Designing a minibinder against a Kordiimonadales lysozyme

The starting design is a 92-residue helical minibinder that lies against a lysozyme from Kordiimonadales, mainly through its second helix, with some help from the third. All the structures and binding outcomes described here come from computation, and none has been measured.

Target sequence: MTEGPDFIKRFEGLHDGDRRTPLLEPMRDPVGIWTLGWGSIYDIRGFRVGVATPAISRDEAEVLLQRDFCAASEMAIRLSQPAELANAQIVALGSFVYNVGAAAFHASTLRRKVKENDATAVMEFGRWIFAGGRRLPGLVRRRAAEAALYLGNDPFG

Starting binder sequence: ESRKTRVYKKIFANLKVLMSRLEALLGSEGPSLSSSELRDEILDVKEKAEFLMDVYEFVKSSGPDDPGAKKVRKLARKEFRALKKAIDKALS

Modelled complex:
């Protein structure tokens, strides 16, 4: 079974401005939000990432990814109660929350259907394919992979 | 090739055919649909069918007896029926 951080790495590029050094500089994602590593918005000290945020090592990016995935998966579990999630579903929903944020998940029809054990919940992933008003092929692929994993089919295992 | 694999391929081949018919209906010359509500219904089913085809690409290698693959097949049949119904309604 693909672990949550490894699943995230399939869809989040690692931003590396200089391949000759291990240091990773903050970079903007497609909608202009400053990130480190695999899309972390807060640095190791908990401050919002910005243009002046110091570059970090790859090992530091791994720590941020683990922290942020654990937070996203914990939120997915909590917001999905009383539904009991299988491990694959925790990873799928954790990846979703990591990408769209807990507030968006909290308000989503996906969450409502997950809570209700609705067999059509998996279809709701396919509605989350836009960024900045544009349909993104990368998000389409990501949502389909998350949906497959939610169904118990590991797309990378 | 197993019987279940052939059924799998047939469901998604039929979806692709209906998607092509729908695209023709909804193209630049398809404005004669009876209401905006019918057009929105057709587009909703279209989007669901497209998404299921994308999910199918990730599950198809698991074989037809995989529980996730079975759920995708069941959902695909539902969307195939809904898509056919919407197209028939739009053409009536």
């Amino acid at each position: 079974m693909t672990e949550g951080p490894d699943f995230i790495k399939r869809f989040e590029g690692l931003h590396d401005g200089d391949r000759r050094t291990p240091l990773l500089e903050p970079m903007r994602d497609p909608v202009g939000i400053w990130t480190l590593g695999w899309g972390s918005i807060y640095d190791i000290r908990g401050f919002r990432v910005g243009v002046a945020t110091p570059a970090i090592s790859r090992d530091e990016a791994e720590v941020l990814l683990q922290r942020d995935f654990c937070a996203a998966s914990e939120m997915a579990i909590r917001l999905s109660q009383p539904a009991e999630l299988a491990n694959a579903q925790i990873v799928a929903l954790g990846s979703f929350v990591y990408n769209v944020g807990a507030a968006a998940f909290h308000a989503s029809t996906l969450r409502r259907k997950v809570k209700e054990n609705d067999a059509t919940a998996v279809m709701e992933f396919g509605r989350w394919i836009f960024a900045g008003g544009r349909r993104l092929p990368g998000l389409v692929r990501r949502r389909a992979a998350e949906a497959a994993l939610y169904l118990g089919n590991d797309p990378f295992g | 090739e197993s019987r279940k694999t052939r059924v799998y391929k047939k469901i998604f081949a039929n979806l692709k055919v209906l998607m092509s018919r729908l695209e023709a209906l909804l193209g630049s010359e398809g404005p004669s649909l009876s209401s905006s509500e019918l057009r929105d219904e057709i587009l909703d089913v279209k989007e669901k069918a497209e998404f299921l085809m994308d999910v199918y690409e990730f599950v198809k290698s698991s074989g037809p007896d995989d529980p996730g693959a079975k759920k995708v097949r069941k959902l695909a049949r539902k969307e195939f029926r809904a898509l056919k119904k919407a197209i028939d309604k739009a053409l009536s």

Along the binder's second helix, Asp44 forms a salt bridge with the target's Arg127, while Lys48 and Leu52 rest on the target's Met123. Binder Phe51 lies among target residues Met123, Phe125, Gly126, Arg143, Ala144 and Ala147, and binder Val55, Phe58 and Val59 continue along an alanine-rich stretch. Binder Ser62 and Asp66 hydrogen-bond to target Asn153, and from the third helix Lys71 and Leu75 reach target Leu151 and Met123. Each trial changes the working design, meaning the best so far, and is judged against it.

The first trial puts threonine in place of Val55, and the variant shows much poorer predicted binding. Valine touches the target's Ala144 and Ala148, whereas threonine keeps only Ala148. The two side chains are almost the same shape, but threonine trades a methyl for a hydroxyl, which probably finds little compensation for lost water against these alanines. Valine stays.

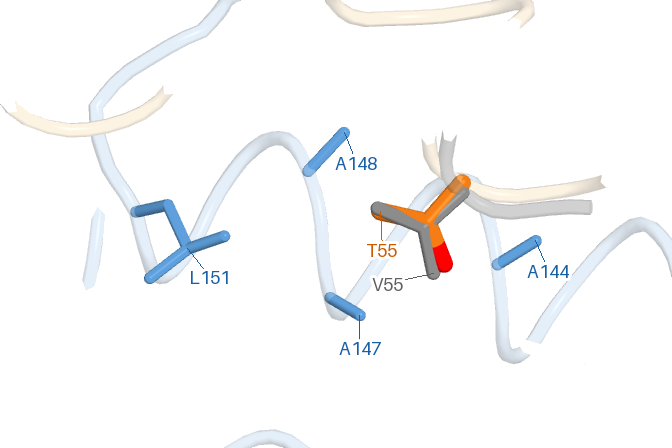
Threonine in place of Val55 near target Ala144, Ala147, Ala148 and Leu151, with the old side chain gray, the new one orange and the target's residues blue. The close-ups each come from a single predicted structure, whose polar contacts are dashed; the text goes by what most predictions agree on, which may be fewer bonds.

Introduce glutamate in place of Phe58 and what you get is a predicted improvement in binding. The phenylalanine lies against target Arg141, Ala144, Ala145 and Pro155. Glutamate keeps the two alanines and forms a salt bridge with target Arg10, so the likely gain is a charge pair that retains some nonpolar contact. Elsewhere, binder Asp54 meets target Val140, Leu75 meets target Leu151, and Asp66 hydrogen-bonds to the backbone of target Asp154. Glu58 joins the working design.

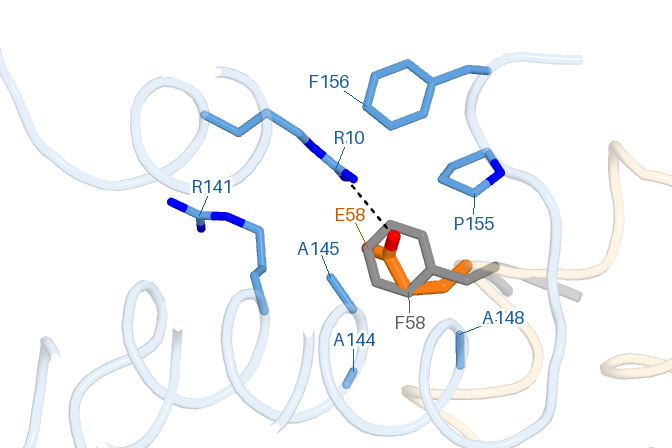
Glutamate in place of Phe58, with target Arg10, Arg141, Ala144, Ala145 and Pro155.

With arginine in place of Ala49, predicted binding strength is far higher than for the working design. Neither residue has a steady contact with the target, so direct contacts do not explain the gain. The binder does shift, however. Val7 on its first helix comes to rest on target Leu151, Gly152 and Asn153, while Val59 leaves target Ala148 and Asp66 loses its hydrogen bonds. The arginine may act indirectly, by favoring this placement. It is carried forward alongside Glu58.

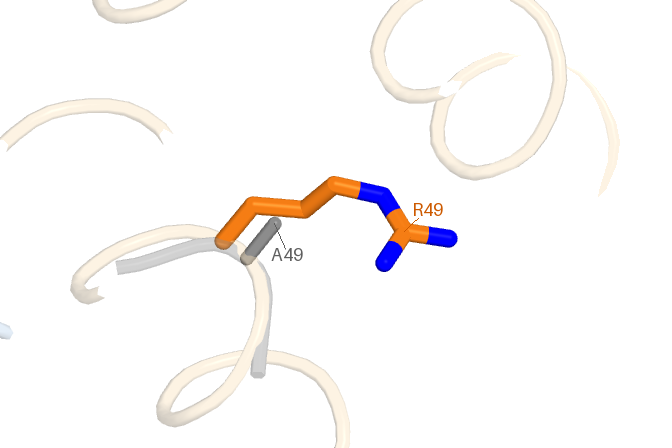
Arginine in place of Ala49, with no target residue near enough to be drawn.

The variant with isoleucine in place of Val55 is predicted to be a much worse binder of the target than the working design. Valine now sits against target Ala144, Ala147 and Ala148, but with isoleucine no reliable arrangement of the complex emerges. Since isoleucine is also hydrophobic, the inference is that space is too tight for an extra carbon. Together with threonine, this suggests that both size and polarity matter here.

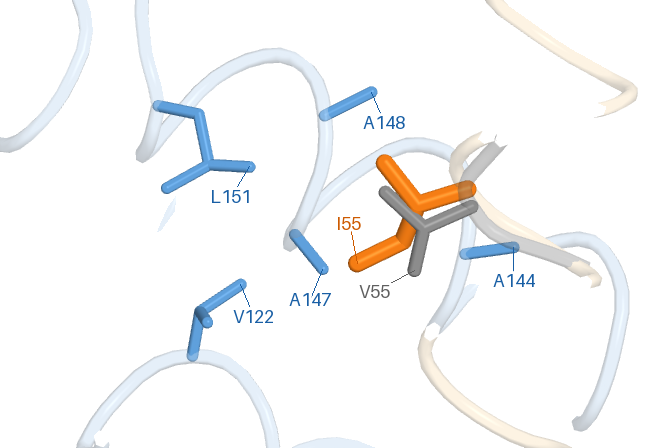
Isoleucine in place of Val55, laid onto the earlier pose beside target Ala144, Ala147 and Ala148.

The variant with tyrosine in place of Phe51 shows much poorer computed binding. The phenylalanine ring occupies the patch running from target Met123 and Gly126 to Ala147, and the tyrosine variant cannot be placed with confidence. Glycine and alanine let a ring come close to the target's backbone, which may leave neither room nor a partner for an added hydroxyl.

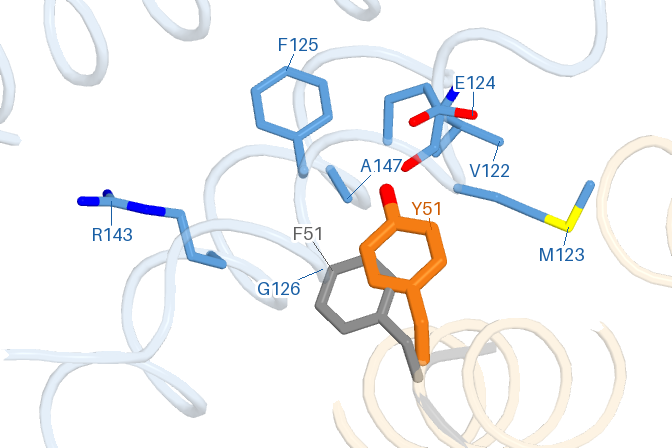
Tyrosine in place of Phe51, overlaid on the earlier pose with target Met123, Phe125, Gly126, Arg143 and Ala147.

Put leucine in place of Asp44 and the result is a steep decline in predicted binding. Aspartate pairs with target Arg127, and with leucine the binder's position becomes uncertain. Leucine offers neither charge nor hydrogen bonds to an arginine, so the salt bridge plausibly helps to fix this end of the helix.

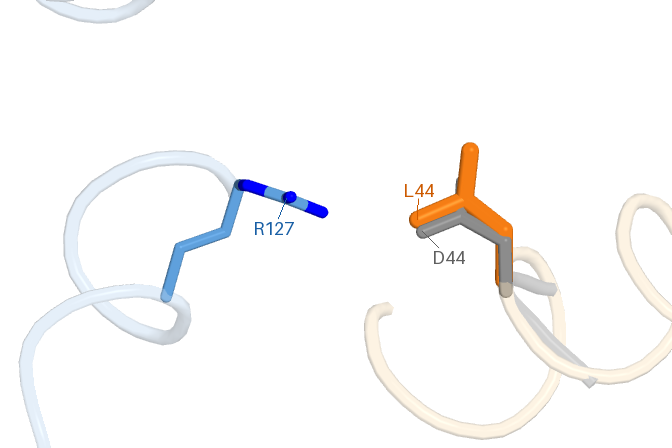
Leucine in place of Asp44, laid onto the earlier pose next to target Arg127.

With phenylalanine in place of Glu58, modelled binding strength is far lower than for the working design. This restores the original residue, now in the presence of Arg49. Glutamate pairs with target Arg10 and touches Ala145 and Ala148. The ring loses that pairing but covers target Arg141, Ala144, Ala145, Ala148, Pro155 and Phe156. The binder shifts, regaining its starting contacts through Asp66, Lys71 and Leu75 and losing those of Val7. A broader local contact seems a poor exchange for the salt bridge and the placement that accompanies it.

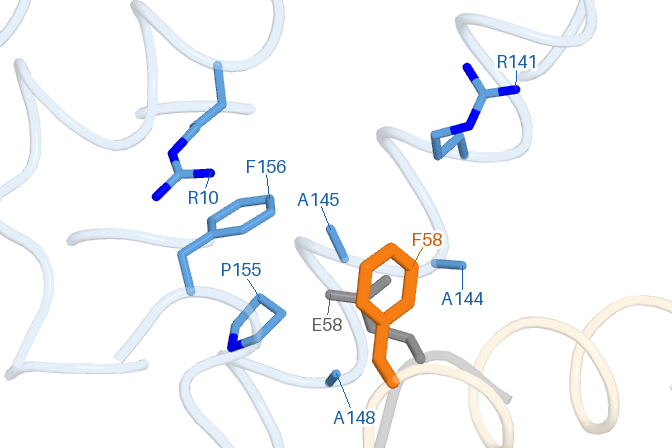
Phenylalanine in place of Glu58, with target Arg10, Arg141, Ala145, Pro155 and Phe156.

Against this target, the variant with glutamine in place of Val55 is expected to bind far worse than the working design. Valine's fit against the target's alanines gives way to a complex with no dependable geometry. Glutamine is both longer and polar, combining the features suspected in isoleucine and threonine.

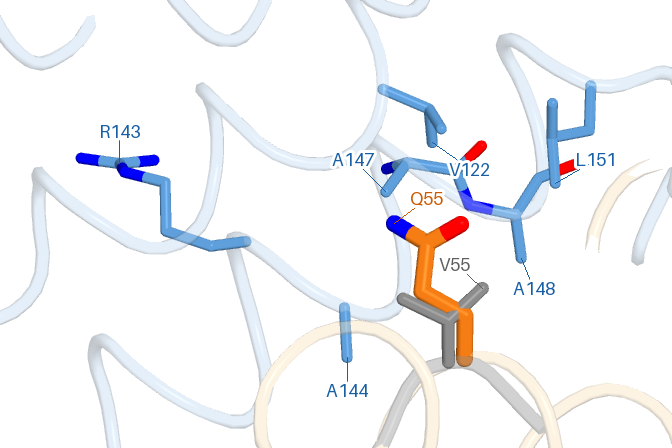
Glutamine in place of Val55, overlaid on the earlier pose among target Ala144, Ala147, Ala148 and Leu151.

The variant with asparagine in place of Lys4 shows much weaker predicted binding. This first-helix lysine only grazes target Asn153, and asparagine makes no lasting contact. So small a change does not account for so large a loss. Asparagine's lower helix propensity or the missing positive charge could contribute, but both are conjecture.

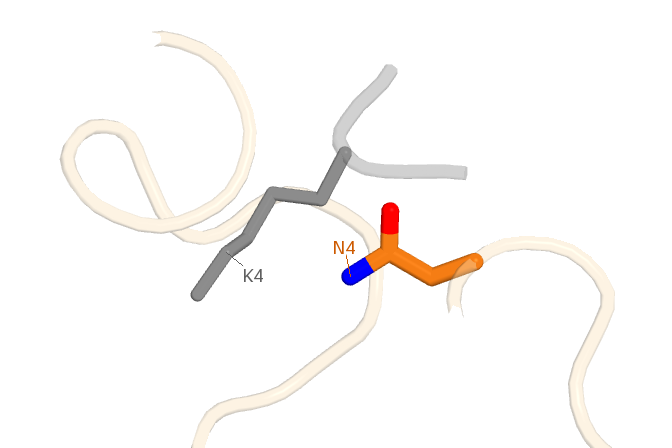
Asparagine in place of Lys4, with the old binder laid onto the new pose and no target residue close enough to be drawn.

Introduce asparagine in place of Arg3 and you get essentially no shift in predicted binding. Arginine brushes Gly152, Asp154 and Gly157 in the target's terminal loop, and asparagine still brushes Gly152 and Asp154. Such glancing contacts probably contribute little. The working design keeps arginine.

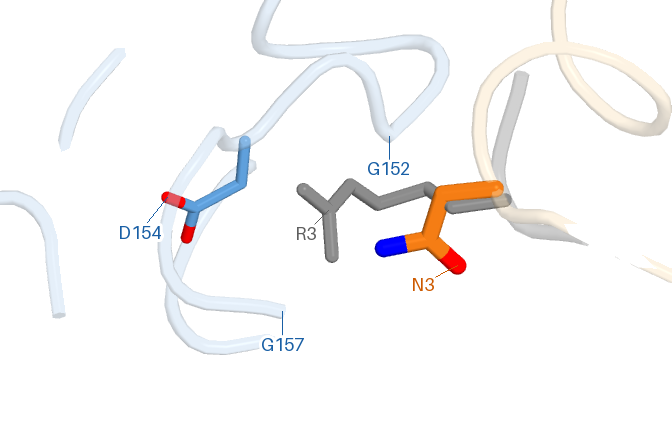
Asparagine in place of Arg3, near target Gly152, Asp154 and Gly157.

With glutamine in place of Arg3, computed binding strength seems level with the working design. Where arginine only skims the loop, glutamine hydrogen-bonds to the backbone of target Gly152 and Asp154 and lies against Gly152 and Asn153. At an exposed edge, new hydrogen bonds may merely replace those made with water. The mutation is not adopted.

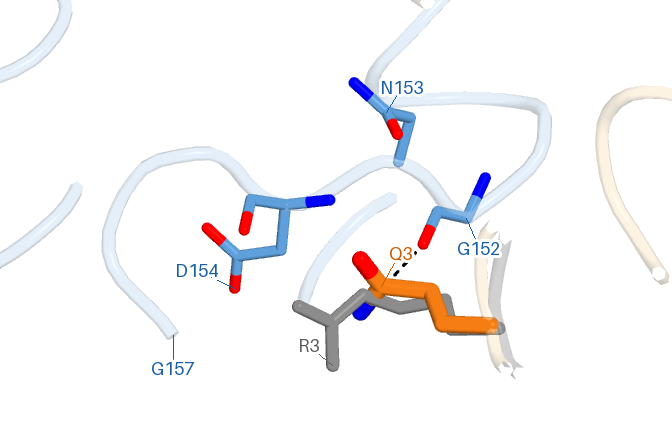
Glutamine in place of Arg3, with target Gly152, Asn153, Asp154 and Gly157.

The variant with tyrosine in place of Asp54 is predicted to be a far worse binder than the working design. Both side chains touch target Val140. With tyrosine, binder Glu50 gains a salt bridge to target Arg135 and Lys71 returns to target Leu151, but Val7 loses its hold on the target's Leu151, Gly152 and Asn153. The bulky ring may disturb how the binder sits, at a cost the new contacts do not repay.

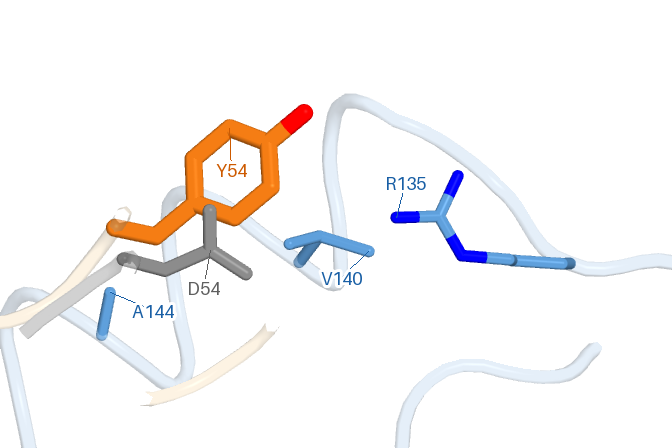
Tyrosine in place of Asp54, with target Arg135, Val140 and Ala144.

The variant with methionine in place of Phe51 shows much poorer modelled binding. The ring's broad contact around target Gly126 is replaced by no trustworthy placement at all. Methionine is hydrophobic but slim and flexible, so the site appears to need phenylalanine's flat, rigid shape as well as its nonpolar character.

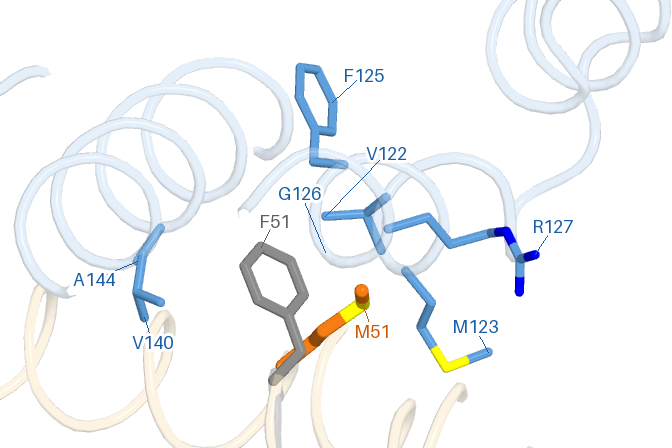
Methionine in place of Phe51, laid onto the earlier pose with target Met123, Phe125, Gly126 and Ala144.

Use aspartate in place of Glu58 and what follows is a large predicted decline in binding. Glutamate bridges to target Arg10 while touching Ala145 and Ala148, but the aspartate complex cannot be modelled reliably. The charge is unchanged and the side chain is one methylene shorter, which suggests that reaching Arg10 takes glutamate's full length.

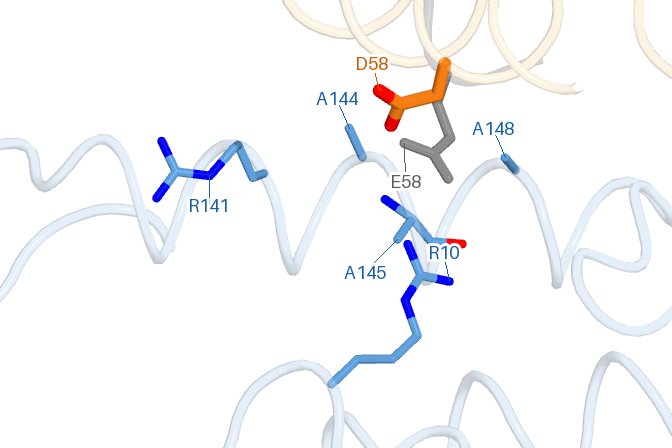
Aspartate in place of Glu58, overlaid on the earlier pose with target Arg10, Ala144, Ala145 and Ala148.

With isoleucine in place of Val7, predicted binding strength is about level with the working design. Isoleucine keeps valine's contacts with target Leu151 and Gly152 but not Asn153. Binder Val59 and Ser62 also let go of Asn153, and Glu58 leaves target Ala148. This site apparently accommodates an extra carbon, and those peripheral contacts seem dispensable in this variant. Valine is retained.

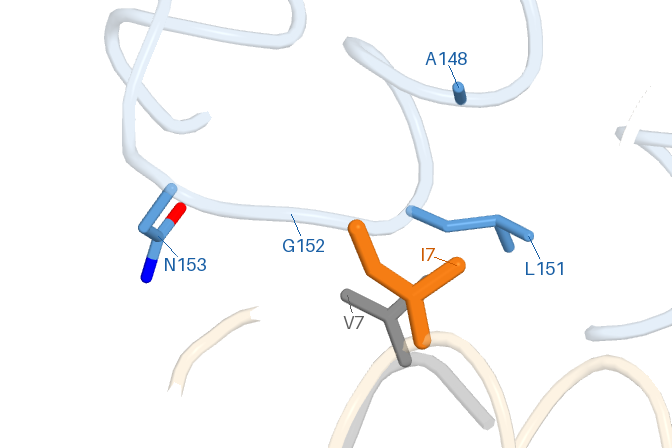
Isoleucine in place of Val7, beside target Ala148, Leu151, Gly152 and Asn153.

The variant with lysine in place of Arg3 is expected to bind the target about as well as the working design. Lysine exchanges arginine's light touches for a hydrogen bond to the backbone of target Asp154. Charged and neutral polar residues have fared alike here, as would be expected of a largely solvent-exposed position. Arginine remains.

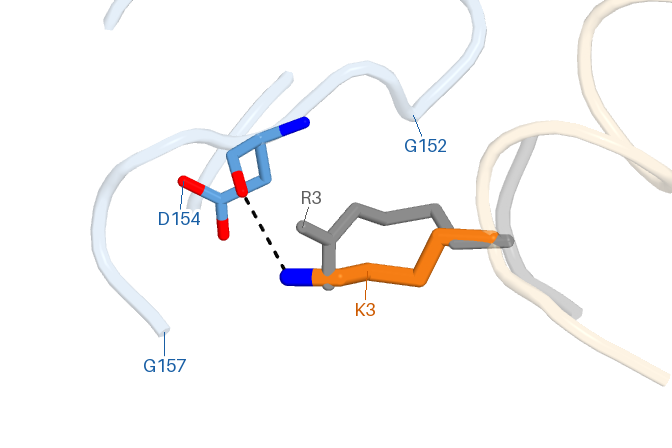
Lysine in place of Arg3, near target Gly152, Asp154 and Gly157.

The variant with threonine in place of Phe51 shows far poorer predicted binding and has no well-defined position on the target. A small polar side chain presumably cannot cover the surface the ring spans between target Met123 and Ala147. As with tyrosine and methionine, departing from phenylalanine's size, shape or polarity is costly.

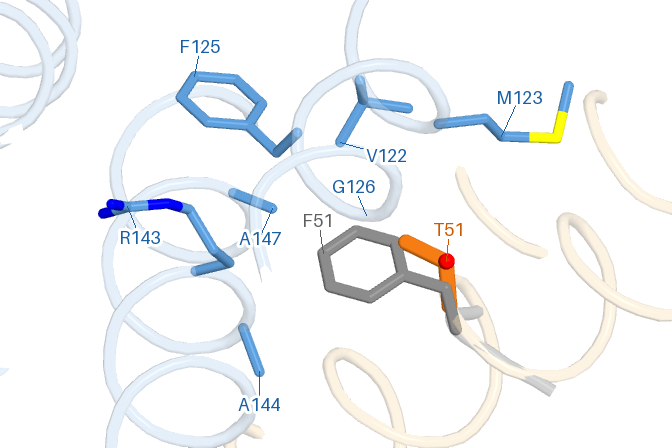
Threonine in place of Phe51, laid onto the earlier pose with target Met123, Phe125, Gly126, Ala144 and Ala147.

Introduce leucine in place of Glu58 and you get a sharp decline in computed binding. Leucine touches target Ala144, Ala145 and Ala148 but cannot pair with Arg10. As with phenylalanine, the binder shifts, Asp66 and Lys71 regain target Asn153 and Leu151, and Val7 loses its contacts. The inference is that this position needs both negative charge and length, which only glutamate supplies among the residues tried.

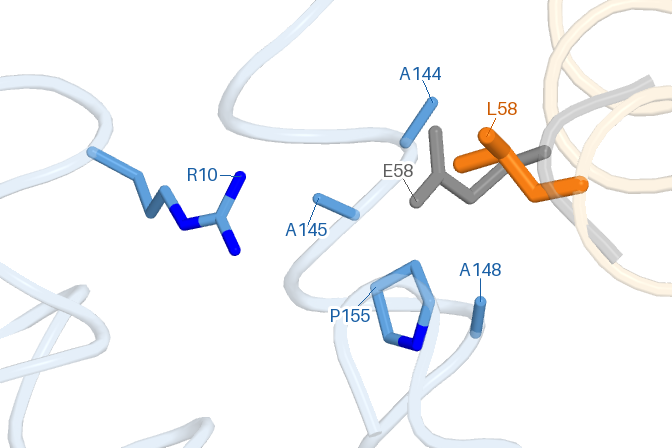
Leucine in place of Glu58, with target Arg10, Ala144, Ala145 and Ala148.

The best design overall carries glutamate in place of Phe58 and arginine in place of Ala49. It is predicted to bind far better than the starting design, and its interface is modelled with confidence.

Final binder sequence: ESRKTRVYKKIFANLKVLMSRLEALLGSEGPSLSSSELRDEILDVKEKREFLMDVYEEVKSSGPDDPGAKKVRKLARKEFRALKKAIDKALS

In this complex the binder's first helix lies on the target alongside the second. Besides the contacts of Val7, binder Lys10 and Asn14 hydrogen-bond to the backbone of target Leu151 and Ala119 respectively, Val17 rests on target Thr120, and Leu18 on target Met123. On the second helix, Lys48 pairs with target Glu124, although it also sits near the like charge of Arg127.

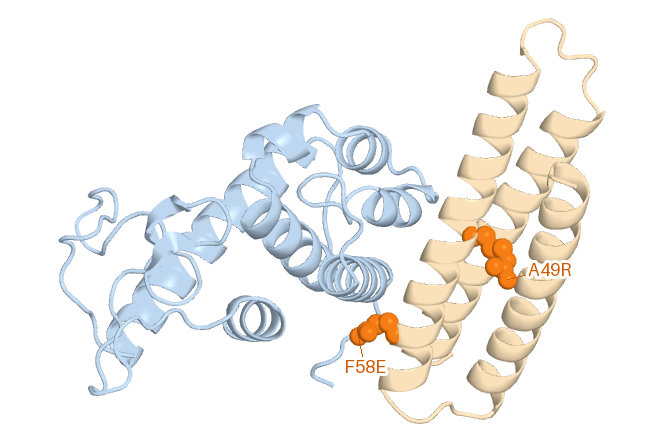
The whole final complex, with the target pale blue, the binder pale orange and the side chains that differ from the start as orange spheres.

For this target, the predictions favor a closely fitted nonpolar center flanked by acidic residues. The center is binder Phe51, with its plain aromatic ring on the patch around target Gly126, and Val55, small and nonpolar against target Ala144, Ala147 and Ala148. On one side, Asp44 pairs with target Arg127, and on the other, Glu58 supplies a long acidic side chain for target Arg10. The predictions also favor Arg49 and Lys4, for reasons their contacts leave unclear, and a placement that keeps valine or isoleucine at binder position 7 against target Leu151 and Gly152. Position 3 accepts a range of polar residues. They disfavor replacing the ring at 51 or adding a hydroxyl to it, extra bulk or polarity at 55, tyrosine at 54, a shorter acid at 58, and a hydrophobic residue in place of either Asp44 or Glu58.